# Recognizing a mixed surface on a thioredoxin domain

A surface that mixes oily and charged groups makes two demands on a partner. Nonpolar side chains must fit closely enough to exclude water, and polar groups that lose water must find replacements for it. The site considered here, on a thioredoxin domain-containing protein from Bacteroidota, poses both problems: its helices carry leucine, tyrosine, lysine and arginine, while the neighboring loops present a tryptophan and acidic side chains.

Target sequence: MKKWIAGVFALGFSLNAMAQTAAELPDTQIKDVNTSKKIAFNEAIEKNKVTVVSFWATWCVPCKKEIKNMREKMPNWKKEVDFNYVTVSIDESRAEGLVRSYAKAQGWDFPYYLDANSDLKRSLNFQTVPYTIIIDKNGKVAYSHAGYEEGGEEEVWNRVKELSK

The starting design is a helical minibinder of 87 residues: SKEEKKRELKRLYIELERLYEEFKKSGNDEERKERLRELINKIFDLILELVDDDIKEYVEYAREKFEETKDLEEAISFIEAMVIYLQ

Modelled complex:
């Protein structure tokens, strides 16, 4: 009679936490297109508030559609959640006037910036526009999405609501 | 005159939008695509006559990029922004 306890395996968990660390915001210099003044990107983001950032260019049709739909829906969305929206163009510094004239013609009443040297694009490691990030109340990038299709702004809104709880 | 060129630019842009909508409805018609490329290049030539030196190099770079990619939507989108800028 062998006294072997058939060890029900205590599942030795290797605690390989697959937790994804939210990226810290870079201090990359960007330009406020309205004032032509430089500001660090992390300084442009309000602390303790959720911020949506849309990266775009003057040549980007789906970017323009996303921003238009965001702008149209934000008045109602902001009744539920107090969050910020900003845009950052990846156009070159020579296009500052072009970016400004476009933003004013569209009636943008939110902050709009220019990543003239592509330094922010490199720091955030994205390749193309449209690119959208959501920064949580702790100043961490909690959501990112490349591309845009009609209605995609609703997923952004769902994430804003989740992050604002 | 500069004002005549701006009016011509607006007229050509309206034509460009119309032709592009027709192209999308017709599928990938190579003849219509070539007409669109020709009109886009004509519009870029006119824009370059109207802009100051500081933005001119960016407009030239944009044209070269669109000739390489053949991306009609990007070209039309950039031209839209330029029409707004130049009005």

Its third and fourth helices face the target. Each variant is made from, and compared with, the best design so far, called the parent sequence. However plausible they seem, the structures and binding effects described here are computed predictions, not measurements.

## Leucine in place of Ala81

This variant looks, in the prediction, like a far worse binder than the parent sequence. The binder's Ala81, on the fourth helix, rests against the target's Thr58 and Leu98. Leucine keeps both contacts and reaches Tyr102, but the binder's Ser77 loses its hydrogen bond to the Thr58 backbone and its packing on the target's Trp59. The branched hydrocarbon probably fits only by displacing its neighbors. Alanine stays.

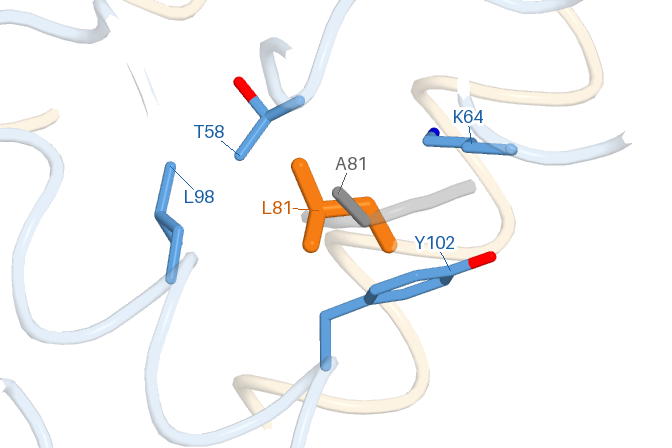
Leucine in place of Ala81, with the old side chain in gray, the new one in orange, and the target's Thr58, Lys64, Leu98 and Tyr102 in blue. Here and below, any dashes link polar atoms that lie close in one sampled model; a bond that most other predictions lack is treated as absent in the text.

## Arginine in place of Glu73, aspartate in place of Glu80, leucine in place of Ile84

The variant's predicted binding falls far short of the parent's. On the fourth helix, Arg73 settles against the target's Val61, which glutamate only grazes. Aspartate, one methylene shorter than Glu80, loses the salt bridge to the target's Lys64, and Leu84 keeps contact with Tyr102 and Ala105 but not Ser101. Either loss could matter, and none of the three substitutions is kept.

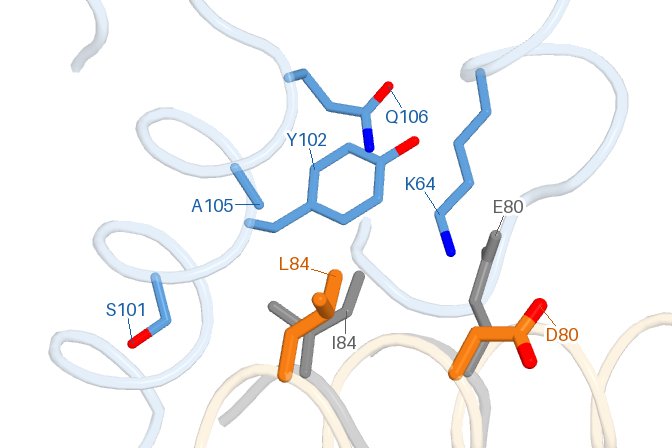
Leucine in place of Ile84 and aspartate in place of Glu80, with the target's Lys64, Ser101, Tyr102 and Ala105.

## Histidine in place of Ile55

Judged against the parent sequence, this variant's modelled hold is neither firmer nor looser. Ile55, on the binder's third helix, only brushes the target's Arg94 and Leu98. Histidine forms a hydrogen bond to the Arg94 backbone, but other contacts lapse, including the bond from the binder's Tyr58 to the target's Asp91. Gain and loss appear to cancel, and isoleucine remains.

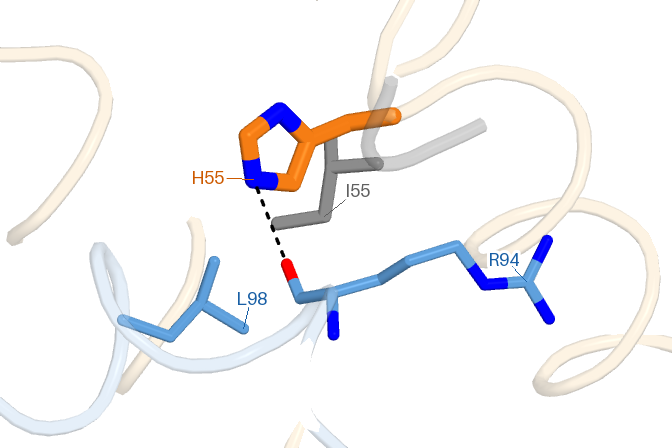
Histidine in place of Ile55, beside the target's Arg94 and Leu98.

## Lysine in place of Ile55, glutamine in place of Glu74, proline in place of Met82

The calculation marks this combination as a large step back from the parent. Lys55 finds no lasting partner, Gln74 shifts from the target's Trp59 to Val61, and Pro82 gives up most of methionine's contact with Leu98. The salt bridge from the binder's Glu57 to the target's Arg94 also breaks. Proline, which lacks the amide hydrogen a helix needs, is a reasonable suspect but is not tested alone. The parent is retained.

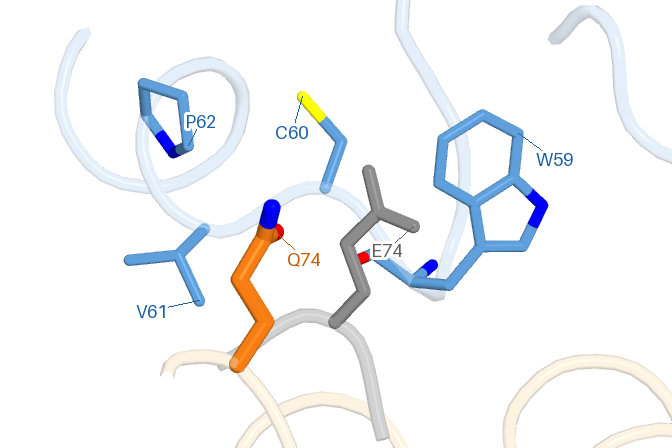
Glutamine in place of Glu74, near the target's Trp59, Cys60, Val61 and Pro62.

## Serine in place of Ile84

The binder carrying this substitution is predicted to perform far below the parent sequence. Ile84 lies against the target's Ser101, Tyr102 and Ala105, covering a stretch of helix. Serine scarcely reaches Ser101 and Ala105 and loses Tyr102 altogether. A small hydroxyl side chain presumably cannot replace the nonpolar surface that isoleucine buries, and Ile84 is kept.

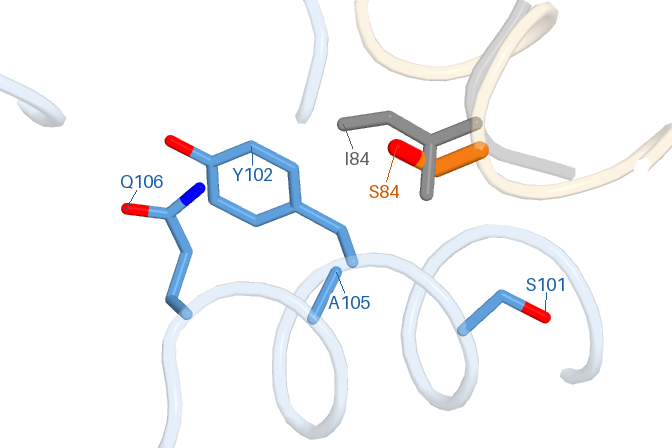
Serine in place of Ile84, facing the target's Ser101, Tyr102 and Ala105.

## Leucine in place of Ile55

This substitution leaves the predicted hold on the target tighter. Isoleucine skims the target's Arg94 and Leu98, while leucine skims Arg94 and Ala95. Such light contacts do not explain the gain. The variant becomes the parent sequence.

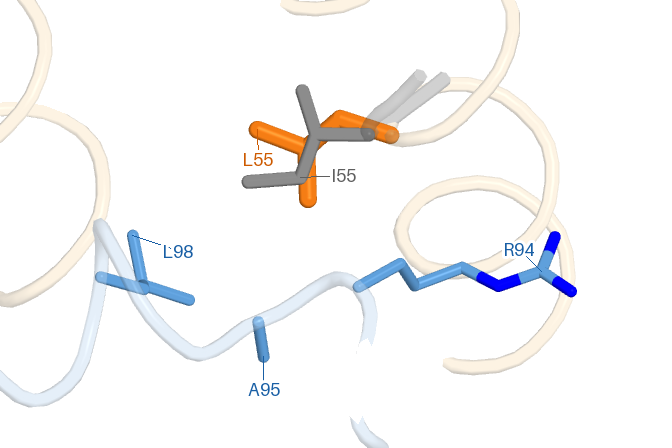
Leucine in place of Ile55, with the target's Arg94, Ala95 and Leu98.

## Arginine in place of Glu74

By computation, this variant looks like a better binder than its parent. Both side chains lie against the target's Trp59, so the partner is unchanged while the charge reverses. The electron-rich face of an indole ring is generally a poor neighbor for a carboxylate, and removing that mismatch may account for the gain. Arg74 joins Leu55 in the parent sequence.

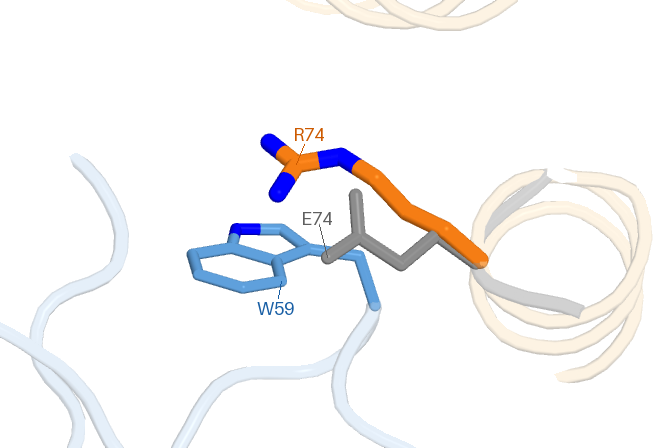
Arginine in place of Glu74, against the target's Trp59.

## Phenylalanine in place of Leu55, arginine in place of Tyr58, leucine in place of Ser77

The variant's expected binding trails the parent's by a wide margin. In the parent, Tyr58 on the third helix hydrogen-bonds to the target's Asp91 and lies against Glu92, Arg94 and Ala95. Ser77 bonds to the target's Lys64 and Thr58 backbone, and leucine has no hydroxyl for such work. No reliable bound arrangement emerges, so the new contacts, including those of Phe55, cannot be read. The substitutions are dropped.

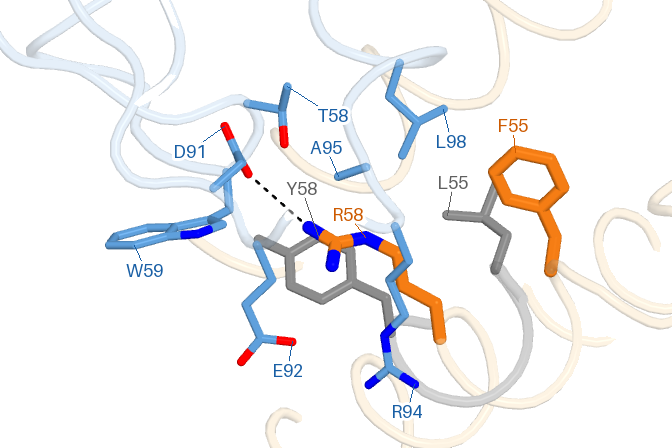
Arginine in place of Tyr58 and phenylalanine in place of Leu55, with the target's Asp91, Glu92, Arg94, Ala95 and Leu98.

## Asparagine in place of Ala81

Set beside the parent, this variant is predicted to hold the target about equally well. Like leucine earlier, asparagine adds the target's Tyr102 to alanine's contacts with Thr58 and Leu98, but its amide also allows hydrogen bonds to Lys64 and the Leu98 backbone. These may offset losses elsewhere, including the binder's links to Arg94 and Asp91. Added bulk seems tolerable here when it brings suitable polar groups. Ala81 remains.

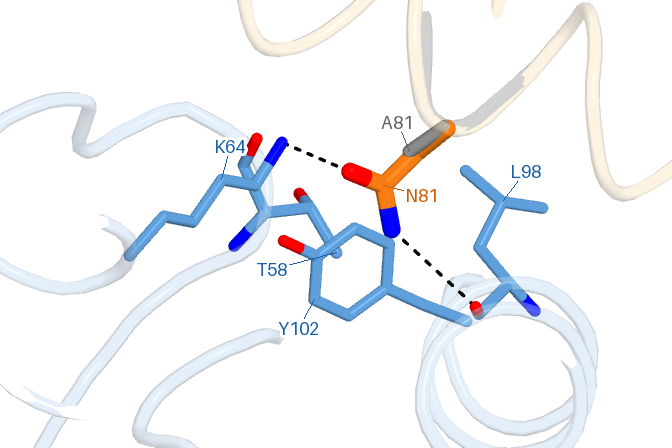
Asparagine in place of Ala81, among the target's Thr58, Lys64, Leu98 and Tyr102.

## Aspartate in place of Glu57, arginine in place of Tyr58, leucine in place of Ser77

In the model, this set is a severe regression from the parent sequence. It shortens the acid that pairs with the target's Arg94 and again removes the binder's Tyr58 ring and Ser77 hydroxyl. The complex cannot be placed with confidence. The two substitutions shared with the earlier triple are the likelier cause, though neither is isolated. The parent stands.

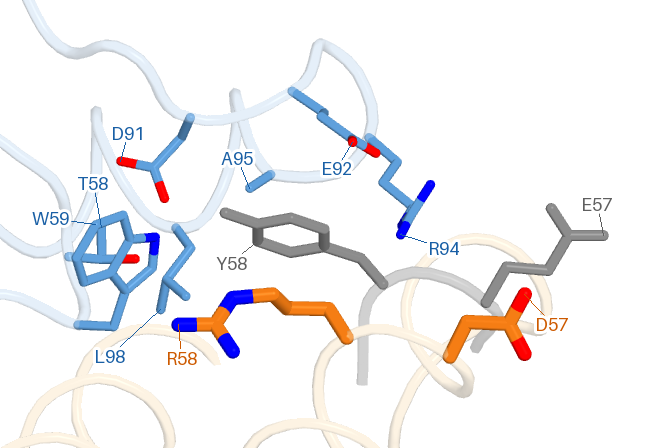
Arginine in place of Tyr58 and aspartate in place of Glu57, with the target's Asp91, Glu92, Arg94 and Ala95.

## Arginine in place of Glu57, tryptophan in place of Tyr58, asparagine in place of Ser77

This binder is computed to perform much worse than the parent. Arg57 puts a positive charge where glutamate pairs with the target's Arg94, while Trp58 and Asn77 preserve aromatic and polar character in larger shapes. Repulsion or crowding could be responsible, but the bound geometry is too uncertain to tell. Nothing is carried forward.

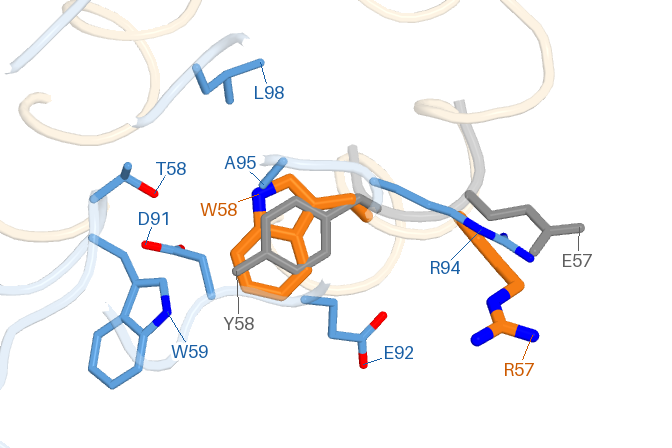
Tryptophan in place of Tyr58 and arginine in place of Glu57, with the target's Asp91, Glu92, Arg94 and Ala95.

## Tyrosine in place of Arg74

The substitution leaves the modelled hold much as it was. Tyrosine lies on the target's Trp59 as arginine does, although the binder's Phe78 loses contact with Trp59 and Leu98. Since a neutral ring serves about equally well, positive charge appears unnecessary at this position. Arginine is retained.

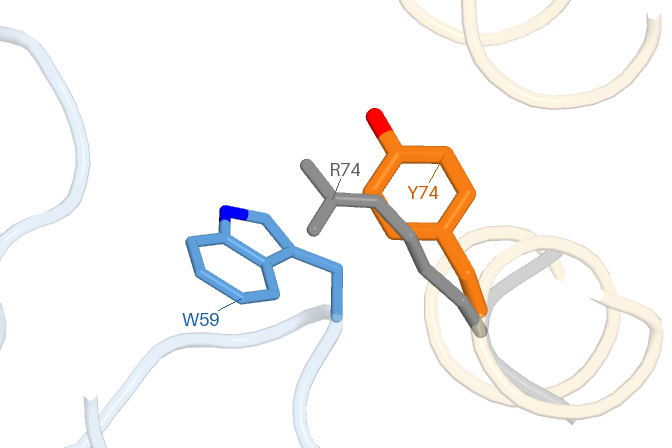
Tyrosine in place of Arg74, beside the target's Trp59.

## Lysine in place of Arg74

This variant looks like neither a better nor a worse binder in the prediction. Lysine keeps the contact with the target's Trp59, and the loss of the binder's links to Arg94 and Asp91 carries no evident net cost. What arginine, tyrosine and lysine share is a sizeable side chain without negative charge, which may be all that Trp59 needs. Arg74 stays.

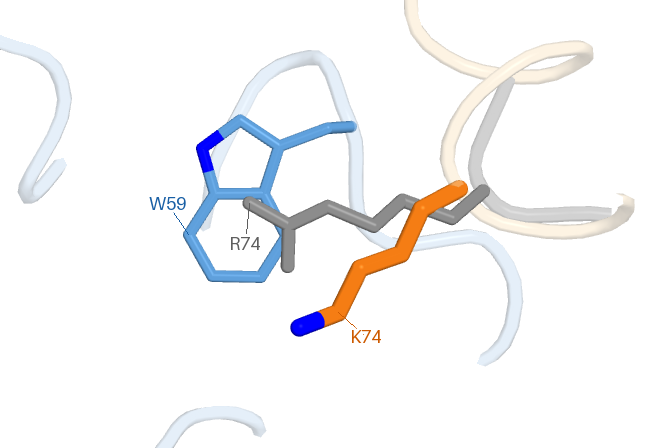
Lysine in place of Arg74, next to the target's Trp59.

## Valine in place of Leu55

The variant's predicted binding parallels that of the parent sequence. Leucine lightly touches the target's Arg94 and Ala95, and valine lightly touches Arg94 and Leu98. Because valine branches near the backbone just as isoleucine does, branching alone is unlikely to explain leucine's earlier advantage. The parent keeps Leu55.

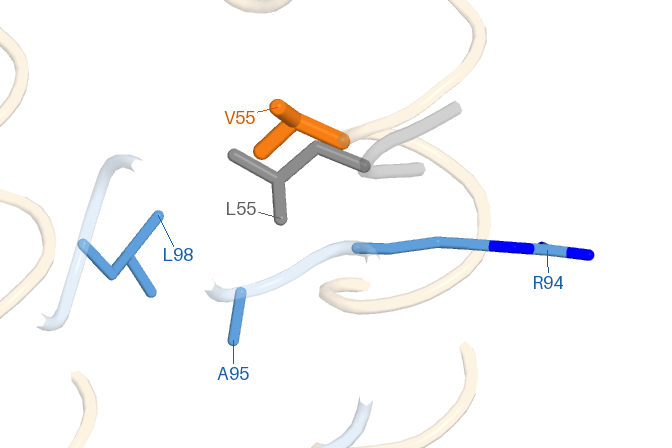
Valine in place of Leu55, near the target's Arg94, Ala95 and Leu98.

## Lysine in place of Tyr58, threonine in place of Arg74, phenylalanine in place of Met82

Relative to the parent, the computed hold is far looser. Lys58 gains a salt bridge to the target's Glu92 but surrenders tyrosine's broad packing and its bond to Asp91. The short Thr74 hardly reaches Trp59, and Phe82 keeps methionine's contact with Leu98 while the binder's Phe78 loses its own. One new ion pair apparently cannot repay so much lost packing, though the cost cannot be divided among the three. The variant is set aside.

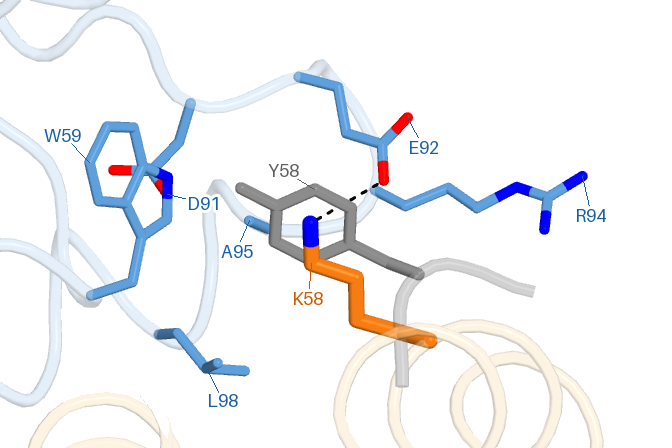
Lysine in place of Tyr58, with the target's Asp91, Glu92, Arg94 and Ala95.

## Glutamate in place of Tyr61, arginine in place of Glu68, isoleucine in place of Leu86

Together these are a predicted improvement on the parent sequence. None of the three original residues has a persistent contact with the target, nor do Arg68 and Ile86. Glu61, on the third helix, takes over the salt bridge to the target's Arg94 from the binder's Glu57, despite sitting near the like charge of Glu92. The binder's Ser77 gains a bond to the target's Cys60 backbone and Glu73 meets Val61, while Tyr58 loses its bond to Asp91 and Phe78 leaves Trp59. The relocated ion pair may help, but no substitution can be credited alone. All three enter the parent sequence.

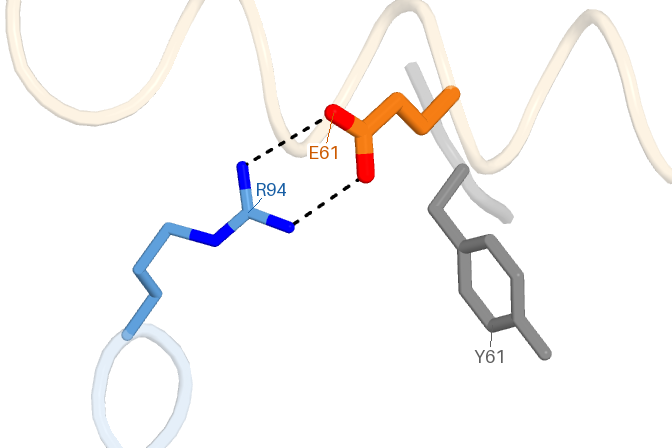
Glutamate in place of Tyr61, facing the target's Arg94.

## Aspartate in place of Glu61

The binder with this substitution matches its parent in predicted binding. The shorter acid still pairs with the target's Arg94 and no longer lies close to Glu92. Relieving that proximity brings no evident benefit, which suggests that either acid suffices. Glu61 is kept.

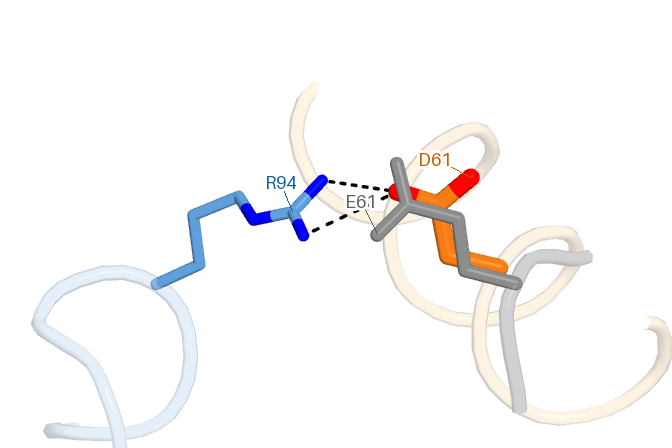
Aspartate in place of Glu61, beside the target's Arg94.

## Valine in place of Glu67

This substitution leaves the expected hold unchanged. Neither side chain at this third-helix position makes a lasting contact with the target, so exchanging charge for hydrocarbon probably has little bearing on recognition. Glu67 remains.

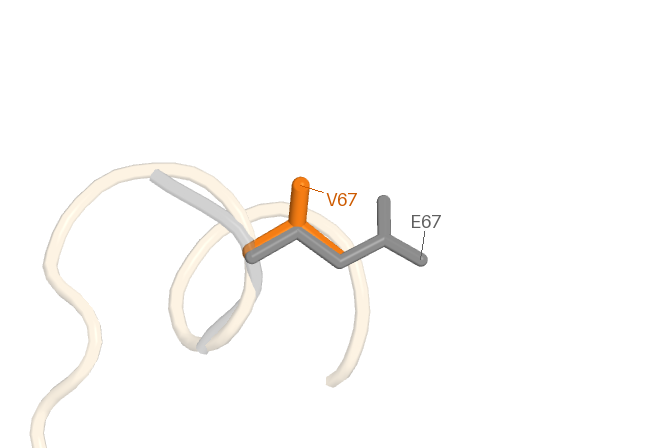
Valine in place of Glu67, with no target residue near enough to be drawn.

## The resulting design

The best design overall carries Leu55, Glu61, Arg68, Arg74 and Ile86. It is predicted to bind far better than the starting design, with a confidently modelled interface.

Final sequence: SKEEKKRELKRLYIELERLYEEFKKSGNDEERKERLRELINKIFDLILELVDDDLKEYVEEAREKFERTKDLERAISFIEAMVIYIQ

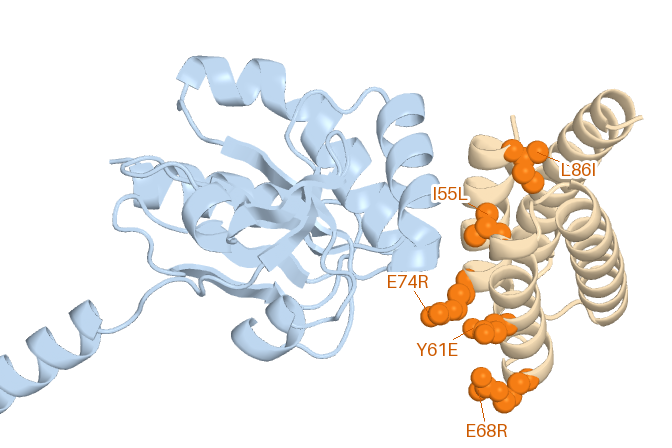
The whole final complex, with the target in pale blue, the binder in pale orange, and the side chains that differ from the start as orange spheres.

## What the target wants from a binder

The predictions favor a fourth helix that lays nonpolar side chains along the target's helix: Ile84 against Ser101, Tyr102 and Ala105, Met82 against Leu98, and Tyr85 over Gly97, Leu98 and Ser101. Binder position 81 suits alanine and tolerates asparagine. Position 74, against the target's Trp59, does better with arginine than glutamate and also accepts lysine or tyrosine.

Polar contacts border this packing. The binder's Ser77 bonds to the target's Lys64 and to the backbone of Thr58 and Cys60, and Glu80 pairs with Lys64. On the third helix, the favored arrangement has Tyr58 against the target's Glu92, Arg94 and Ala95, either acid at position 61 paired with Arg94, and leucine or valine at position 55.

The clearest things to avoid are leucine at binder position 81 and serine at 84. Replacing Tyr58 or Ser77, shortening Glu80 and putting proline at 82 also warrant caution, although each appears only alongside other substitutions. Throughout, an added contact is a poor guide to predicted binding unless it is weighed against those it displaces.